Researcher: How does a small helical binder hold on to a surface where oily side chains lie among polar and charged ones? It has to cover the hydrophobic parts without stranding groups that would rather face water. The target is a tetratricopeptide repeat protein from Limnospira, possibly just one domain of it, and the minibinder has 82 residues.

Target sequence: LNSIGGVYRQIGQPQEALTYFQQALSITREVSDRAGEATTLNSIGGVYRDIGQPQEALTYYQQALPIRREVSDRAGEATTLNNIGVVYSNIGQPQEALKYYQQALPI

Starting binder: SVAKKAEKALDELDDDDDSVEISIEKAEKILDLVQKELKDKGLPALDEKFVKNVKASVKENDKDAIKFILRLLYKLAKKYGL

Modeller: All structures and outcomes here are computed rather than measured, with each effect inferred by comparing predicted interfaces. The binder mainly uses its third and fourth helices. On helix 3, Phe50 lies against the target's Tyr20, Gln23, Ala24 and Ile27. On helix 4, Leu72 meets target Ile27 and Thr28, while Arg71 and Lys75 pair with target Asp33. Each round mutates the running best and is compared with it.

Researcher: The first round is Asp64→Thr/Phe68→Ile, both on binder helix 4. What happens?

Modeller: The calculation strongly disfavors it. Originally Asp64 grazes the target's Leu1 and Asn2, and Phe68 rests on target Gly36. The variant has no reliable placement, so there are no new contacts to read and neither mutation can be singled out.

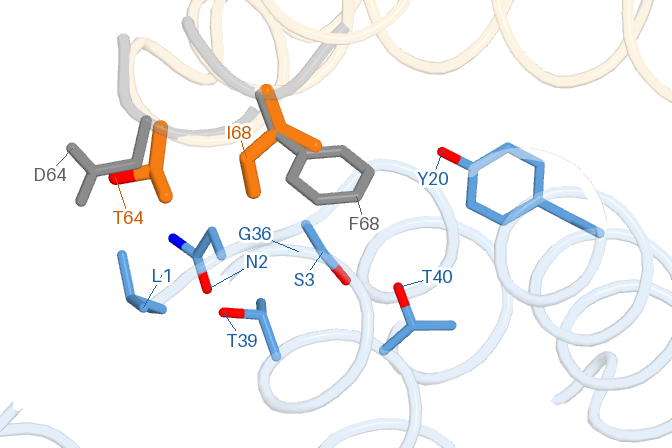
Asp64→Thr/Phe68→Ile overlaid on the earlier pose near target Leu1, Asn2 and Gly36, with old side chains gray, new ones orange and target residues blue. Each close-up shows one of several predicted models, with close polar atoms joined by dashes; only those that persist from model to model count as bonds in the text.

Researcher: What about Asn53→Leu, on helix 3?

Modeller: It is strongly favored and becomes the running best. Asn53 hydrogen-bonds to target Tyr8 and touches Tyr20, whereas leucine settles against Ile11, Thr19 and Tyr20. Binder Phe68 also gains target Ala24. Covering that largely nonpolar patch seems to be worth more than the hydrogen bond.

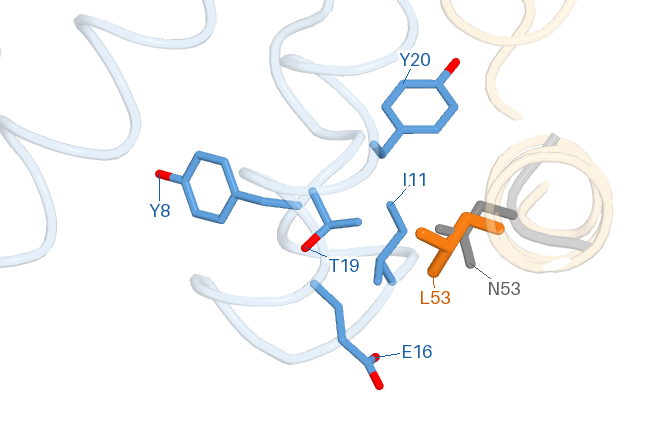
Asn53→Leu among target Tyr8, Ile11, Thr19 and Tyr20.

Researcher: With Leu53 kept, how does Ser57→Arg fare, one turn further along?

Modeller: The calculation disfavors it. Serine sits against target Val7, but arginine finds no lasting partner and the binder shifts. Leu53 moves from target Ile11 to Tyr8, and the binder's loop residue Asp47 loses its hydrogen bond to target Gln23. A long, charged chain probably fits poorly here.

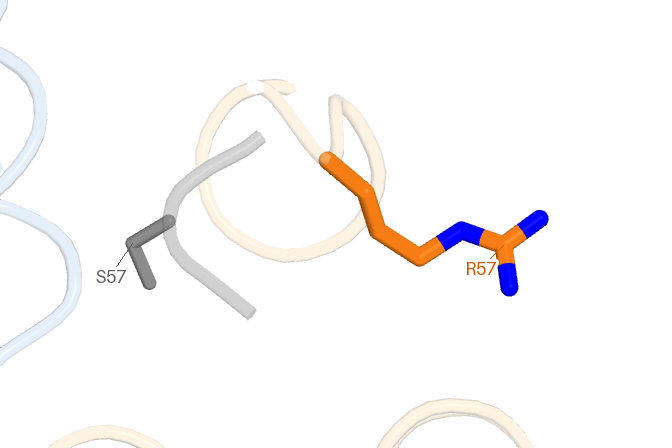
Ser57→Arg with the old binder overlaid on the new pose, and no target residue near enough to draw.

Researcher: And the combination Leu31→Ile/Ser57→Arg?

Modeller: That is disfavored too. Position 31, on binder helix 2, has no stable contact with either side chain. Arg57 now reaches target Tyr8, but the binder again shifts and gives up the same holds on Ile11 and Gln23. The resemblance points to the arginine.

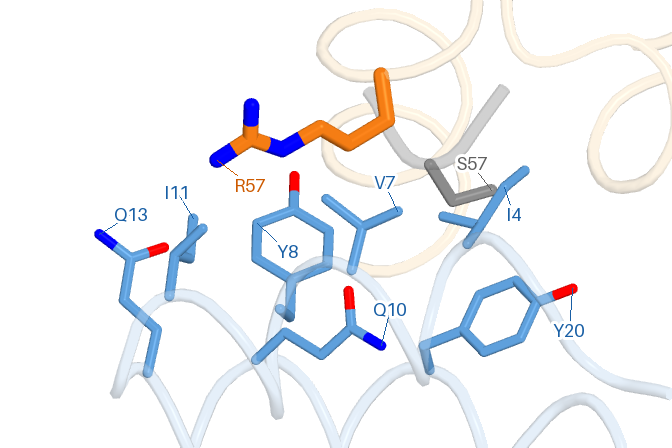
Ser57→Arg near target Val7, Tyr8 and Ile11.

Researcher: Next is Phe50→Leu/Glu60→Val, both on helix 3.

Modeller: This pair is heavily disfavored. Phe50 normally spans target Tyr20, Gln23, Ala24 and Ile27, and Glu60 leans on Gln10. With both replaced, no dependable pose emerges. Leucine may cover too little of the ring's footprint, though the valine could also contribute.

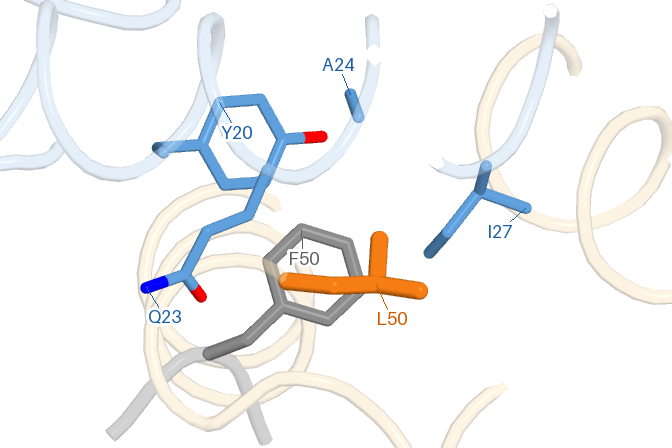
Phe50→Leu overlaid on the earlier pose beside target Tyr20, Gln23, Ala24 and Ile27.

Researcher: What comes of Asp47→Asn/Glu60→Tyr?

Modeller: The calculation goes strongly against it. Asn47 still touches target Gln23 but lacks the aspartate's hydrogen bond, and Tyr60 only brushes Gln10. Binder Ile69 also leaves target Tyr20. A neutral amide is a weaker acceptor than a carboxylate, which may matter, but the two effects are not separated.

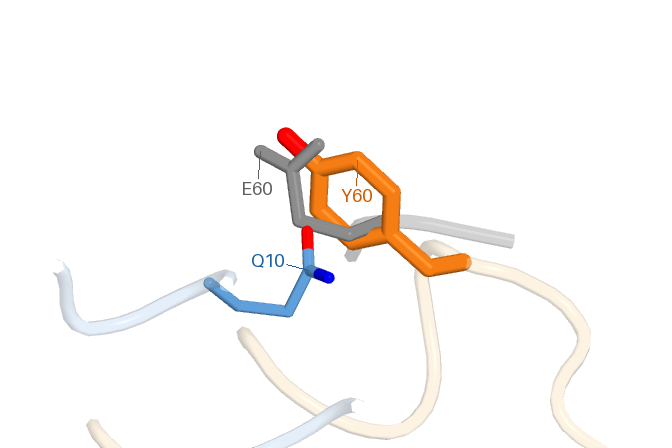
Glu60→Tyr beside target Gln10.

Researcher: How about reversing a charge on helix 3 with Lys49→Glu?

Modeller: The reversal is disfavored. Either side chain hardly reaches target Thr19, so the local contacts do not explain it. The visible loss is a turn away, where binder Leu53 parts from target Ile11.

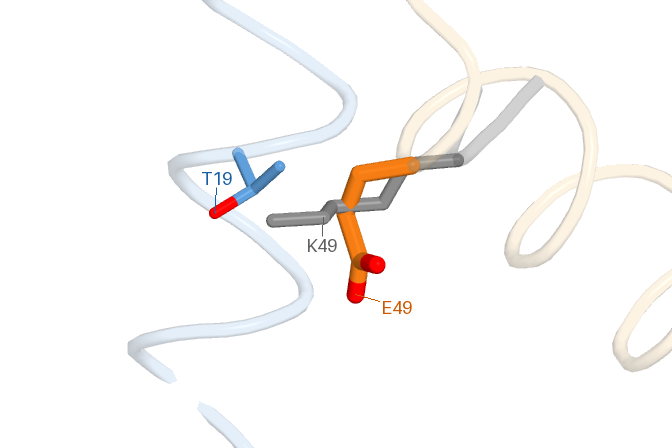
Lys49→Glu beside target Thr19.

Researcher: What does Leu53→Asn/Asp64→Pro do?

Modeller: It is disfavored by a wide margin. Asn53 regains its hydrogen bond to target Tyr8 but abandons Ile11, Thr19 and Tyr20, and the binder shifts. Asp64 was skimming target Ile4, while proline rests on Asn2. Losing the leucine plausibly accounts for much of this, although proline can also disturb a helix.

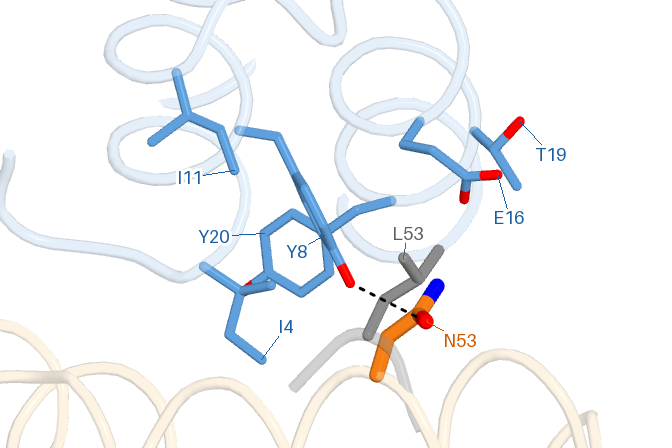
Leu53→Asn among target Tyr8, Ile11, Thr19 and Tyr20.

Researcher: And Ser57→Asp?

Modeller: The calculation disfavors it. Aspartate trades serine's contact with target Val7 for hydrogen bonds to Tyr20 and the Gly5 backbone. Meanwhile binder Leu53 loses target Ile11, and Phe68 loses Ala24. Both charges fare worse than serine, suggesting that this spot suits a small, neutral residue.

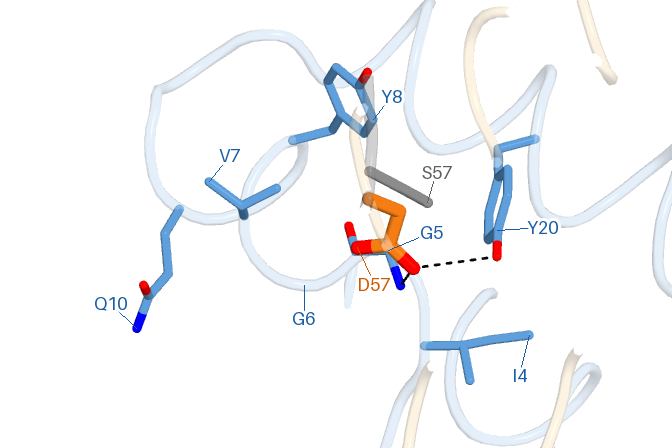
Ser57→Asp near target Gly5, Val7 and Tyr20.

Researcher: On helix 4, what is the effect of Leu72→Tyr?

Modeller: Tyrosine is strongly disfavored. Leucine nestles against target Ala24, Ile27 and Thr28, whereas the variant cannot be placed with confidence. A rigid ring tipped with a hydroxyl is probably too bulky for that space.

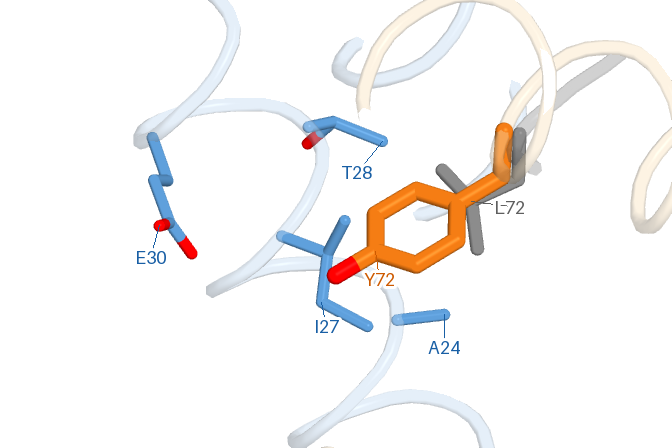
Leu72→Tyr overlaid on the earlier pose near target Ala24, Ile27 and Thr28.

Researcher: Then Leu53→Asn/Leu72→Ile?

Modeller: This is also heavily disfavored. Asn53 again swaps the leucine's patch for target Tyr8. Ile72 keeps target Ile27 and Thr28 but misses Ala24, perhaps because it branches closer to the backbone. Since position 53 already matters so much alone, the isoleucine's own cost is unclear.

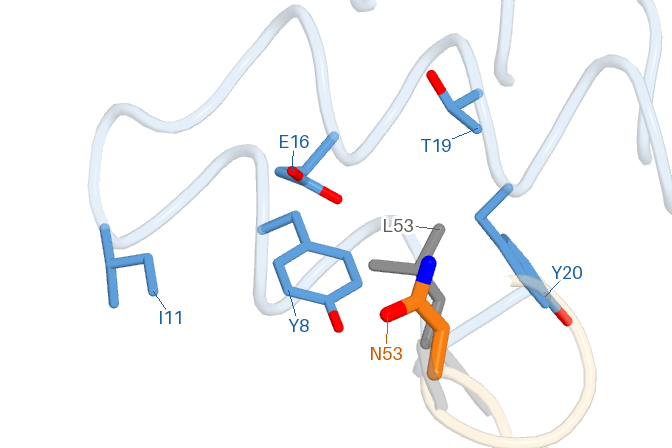
Leu53→Asn beside target Tyr8, Ile11 and Tyr20.

Researcher: How does Lys36→Gln/Val54→Ala turn out?

Modeller: The calculation favors it, and both mutations enter the running best. Position 36, on binder helix 2, has no regular contact before or after. On helix 3, Ala54 touches target Tyr20 as valine did. Elsewhere, binder Asp64 gains target Ser3 and Ile69 loses Tyr20. A smaller side chain may let the helix sit more comfortably over the ring, but neither mutation is tested alone.

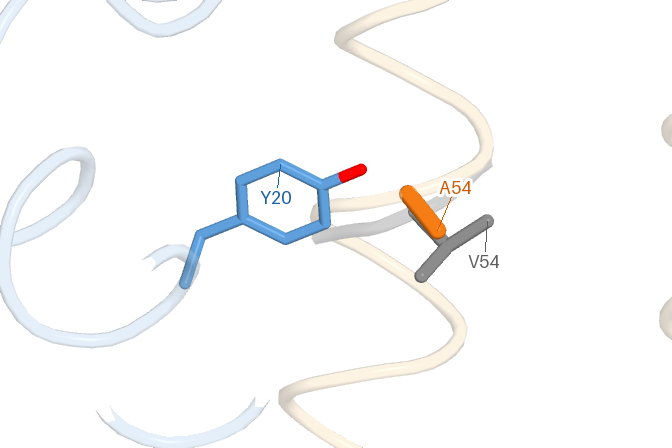
Val54→Ala beside target Tyr20.

Researcher: From that design, what about Phe50→Tyr/Phe68→Tyr?

Modeller: The pair is sharply disfavored. Tyr50 keeps its neighbours and adds a backbone hydrogen bond to target Gln23. Phe68 by now lies across target Tyr20, Phe21, Ala24, Thr39 and Thr40, while Tyr68 hydrogen-bonds to Thr40 and loses Phe21. Binder Ala54 also comes off target Tyr20. Burying hydroxyls may cost more than the new bonds repay, at either position or both.

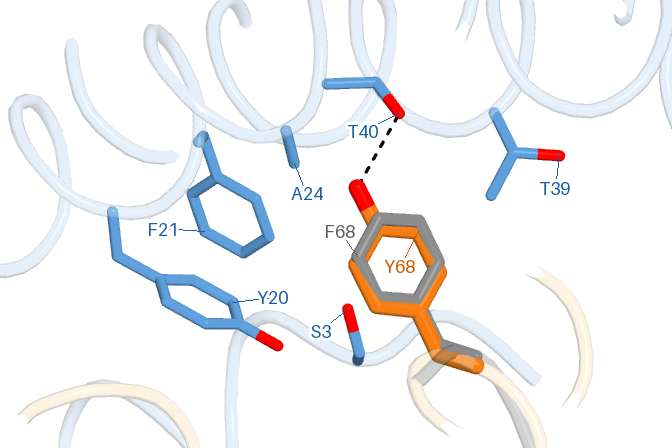
Phe68→Tyr among target Tyr20, Phe21, Ala24, Thr39 and Thr40.

Researcher: What happens with Glu60→Gln/Tyr80→Lys?

Modeller: The calculation is essentially indifferent, so the running best stays. Glu60 only skirts target Gln10, whereas glutamine rests on it and hydrogen-bonds to the Val7 backbone. At the end of helix 4, Lys80 replaces tyrosine's hydrogen bond to target Glu30 with a salt bridge, but binder Lys79 lets go of Glu30. These gains and losses may cancel.

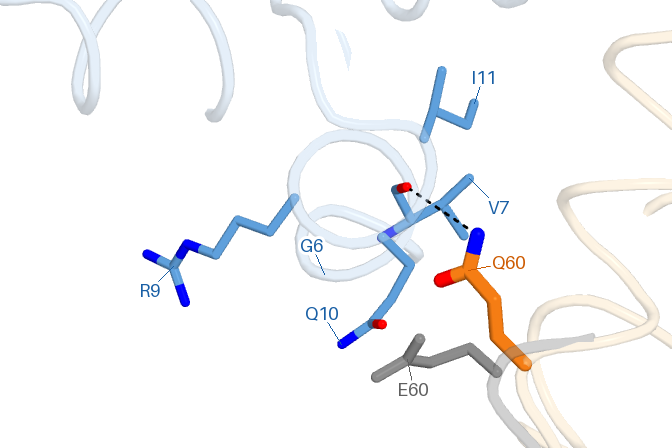
Glu60→Gln near target Val7 and Gln10.

Researcher: And Lys67→Ala, on helix 4?

Modeller: It is neither favored nor disfavored, and is not kept. Neither side chain engages the target consistently. Binder Leu76 loses target Ile27, with no evident cost.

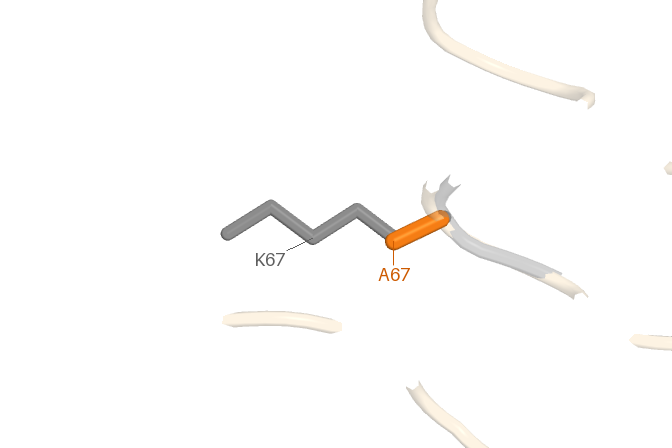
Lys67→Ala, with no target residue within drawing range.

Researcher: How does Phe50→Leu/Phe68→Leu compare?

Modeller: The calculation strongly disfavors it. The two rings normally share target Tyr20 and Ala24, with Phe50 extending to Ile27 and Phe68 to Phe21 and Thr40. With leucines, no trustworthy pose appears. Being hydrophobic seems insufficient, and a broad, flat side chain may be needed in at least one place.

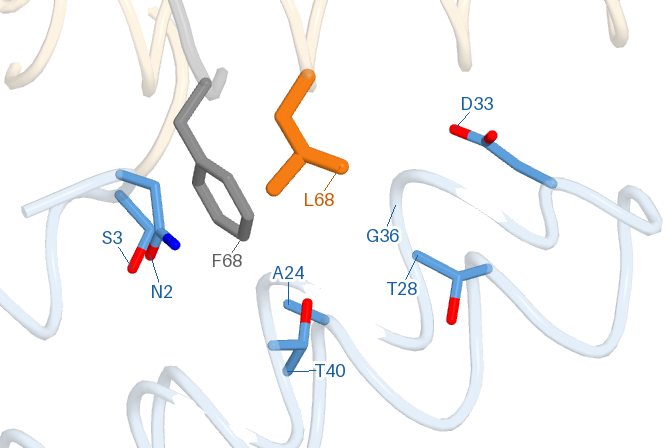
Phe68→Leu overlaid on the earlier pose near target Ala24, Gly36 and Thr40.

Researcher: What about Phe68→Glu by itself?

Modeller: It is strongly disfavored. Glutamate leaves target Phe21, Ala24, Thr39 and Thr40, and hydrogen-bonds to Tyr20 and the backbone of Leu1, Ser3 and Ile4. The binder shifts, with Phe50 losing target Ala24. This single mutation suggests that polar bonds cannot stand in for the ring's nonpolar cover.

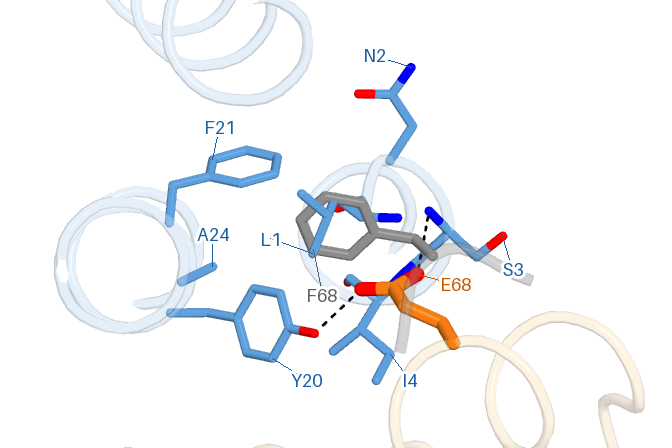
Phe68→Glu near target Leu1, Ser3, Ile4 and Tyr20.

Researcher: And Arg71→Leu/Leu76→Met, both on helix 4?

Modeller: The calculation disfavors this pair. Leu71 cannot make arginine's salt bridge to target Asp33 and finds no other firm contact. Met76 keeps target Ile27 but drops Val31, which leucine also covers. Either loss could be responsible.

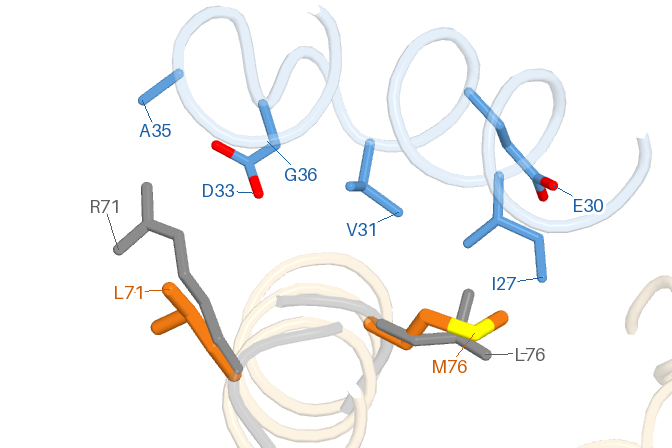
Arg71→Leu/Leu76→Met near target Ile27, Val31 and Asp33.

Researcher: Which design is best overall?

Modeller: The one carrying Lys36→Gln/Asn53→Leu/Val54→Ala. The calculation strongly favors it over the start and predicts its interface with confidence, though real binding is unknown.

Final binder: SVAKKAEKALDELDDDDDSVEISIEKAEKILDLVQQELKDKGLPALDEKFVKLAKASVKENDKDAIKFILRLLYKLAKKYGL

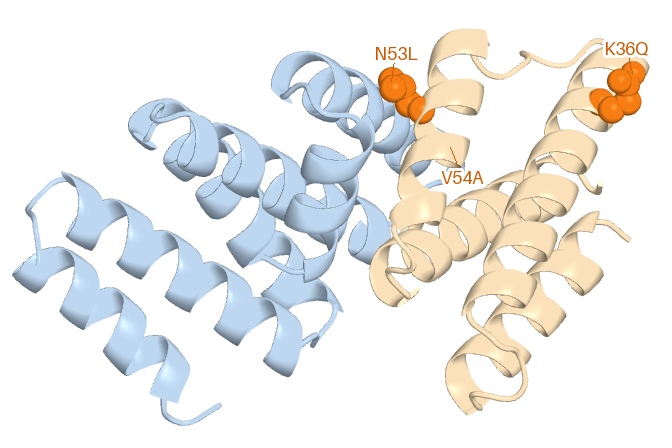
The final complex, with the target pale blue, the binder pale orange and side chains that differ from the start as orange spheres.

Researcher: So what does this target want from a binder?

Modeller: The predictions favor a closely fitted hydrophobic centre around target Tyr20, Ala24 and Ile27. The binder supplies it with phenylalanines at 50 and 68 and leucines at 53 and 72, with Leu53 reaching target Ile11. The evidence is direct for 53, 68 and 72, while Phe50 changes only in pairs. Small, neutral Ser57 suits the surface by target Val7 and Tyr20, and Ala54 may do likewise against Tyr20.

Around that centre, the favored design keeps binder Asp47 on target Gln23, Arg71 on Asp33 and Leu76 on Ile27 and Val31, with Lys79 and Tyr80 at Glu30. Binder position 67 appears tolerant. The predictions argue against charge at 57, glutamate at 49 or 68, tyrosine at 72, and replacing both phenylalanines with leucines or tyrosines. Above all, they disfavor giving up central nonpolar packing for a hydrogen bond.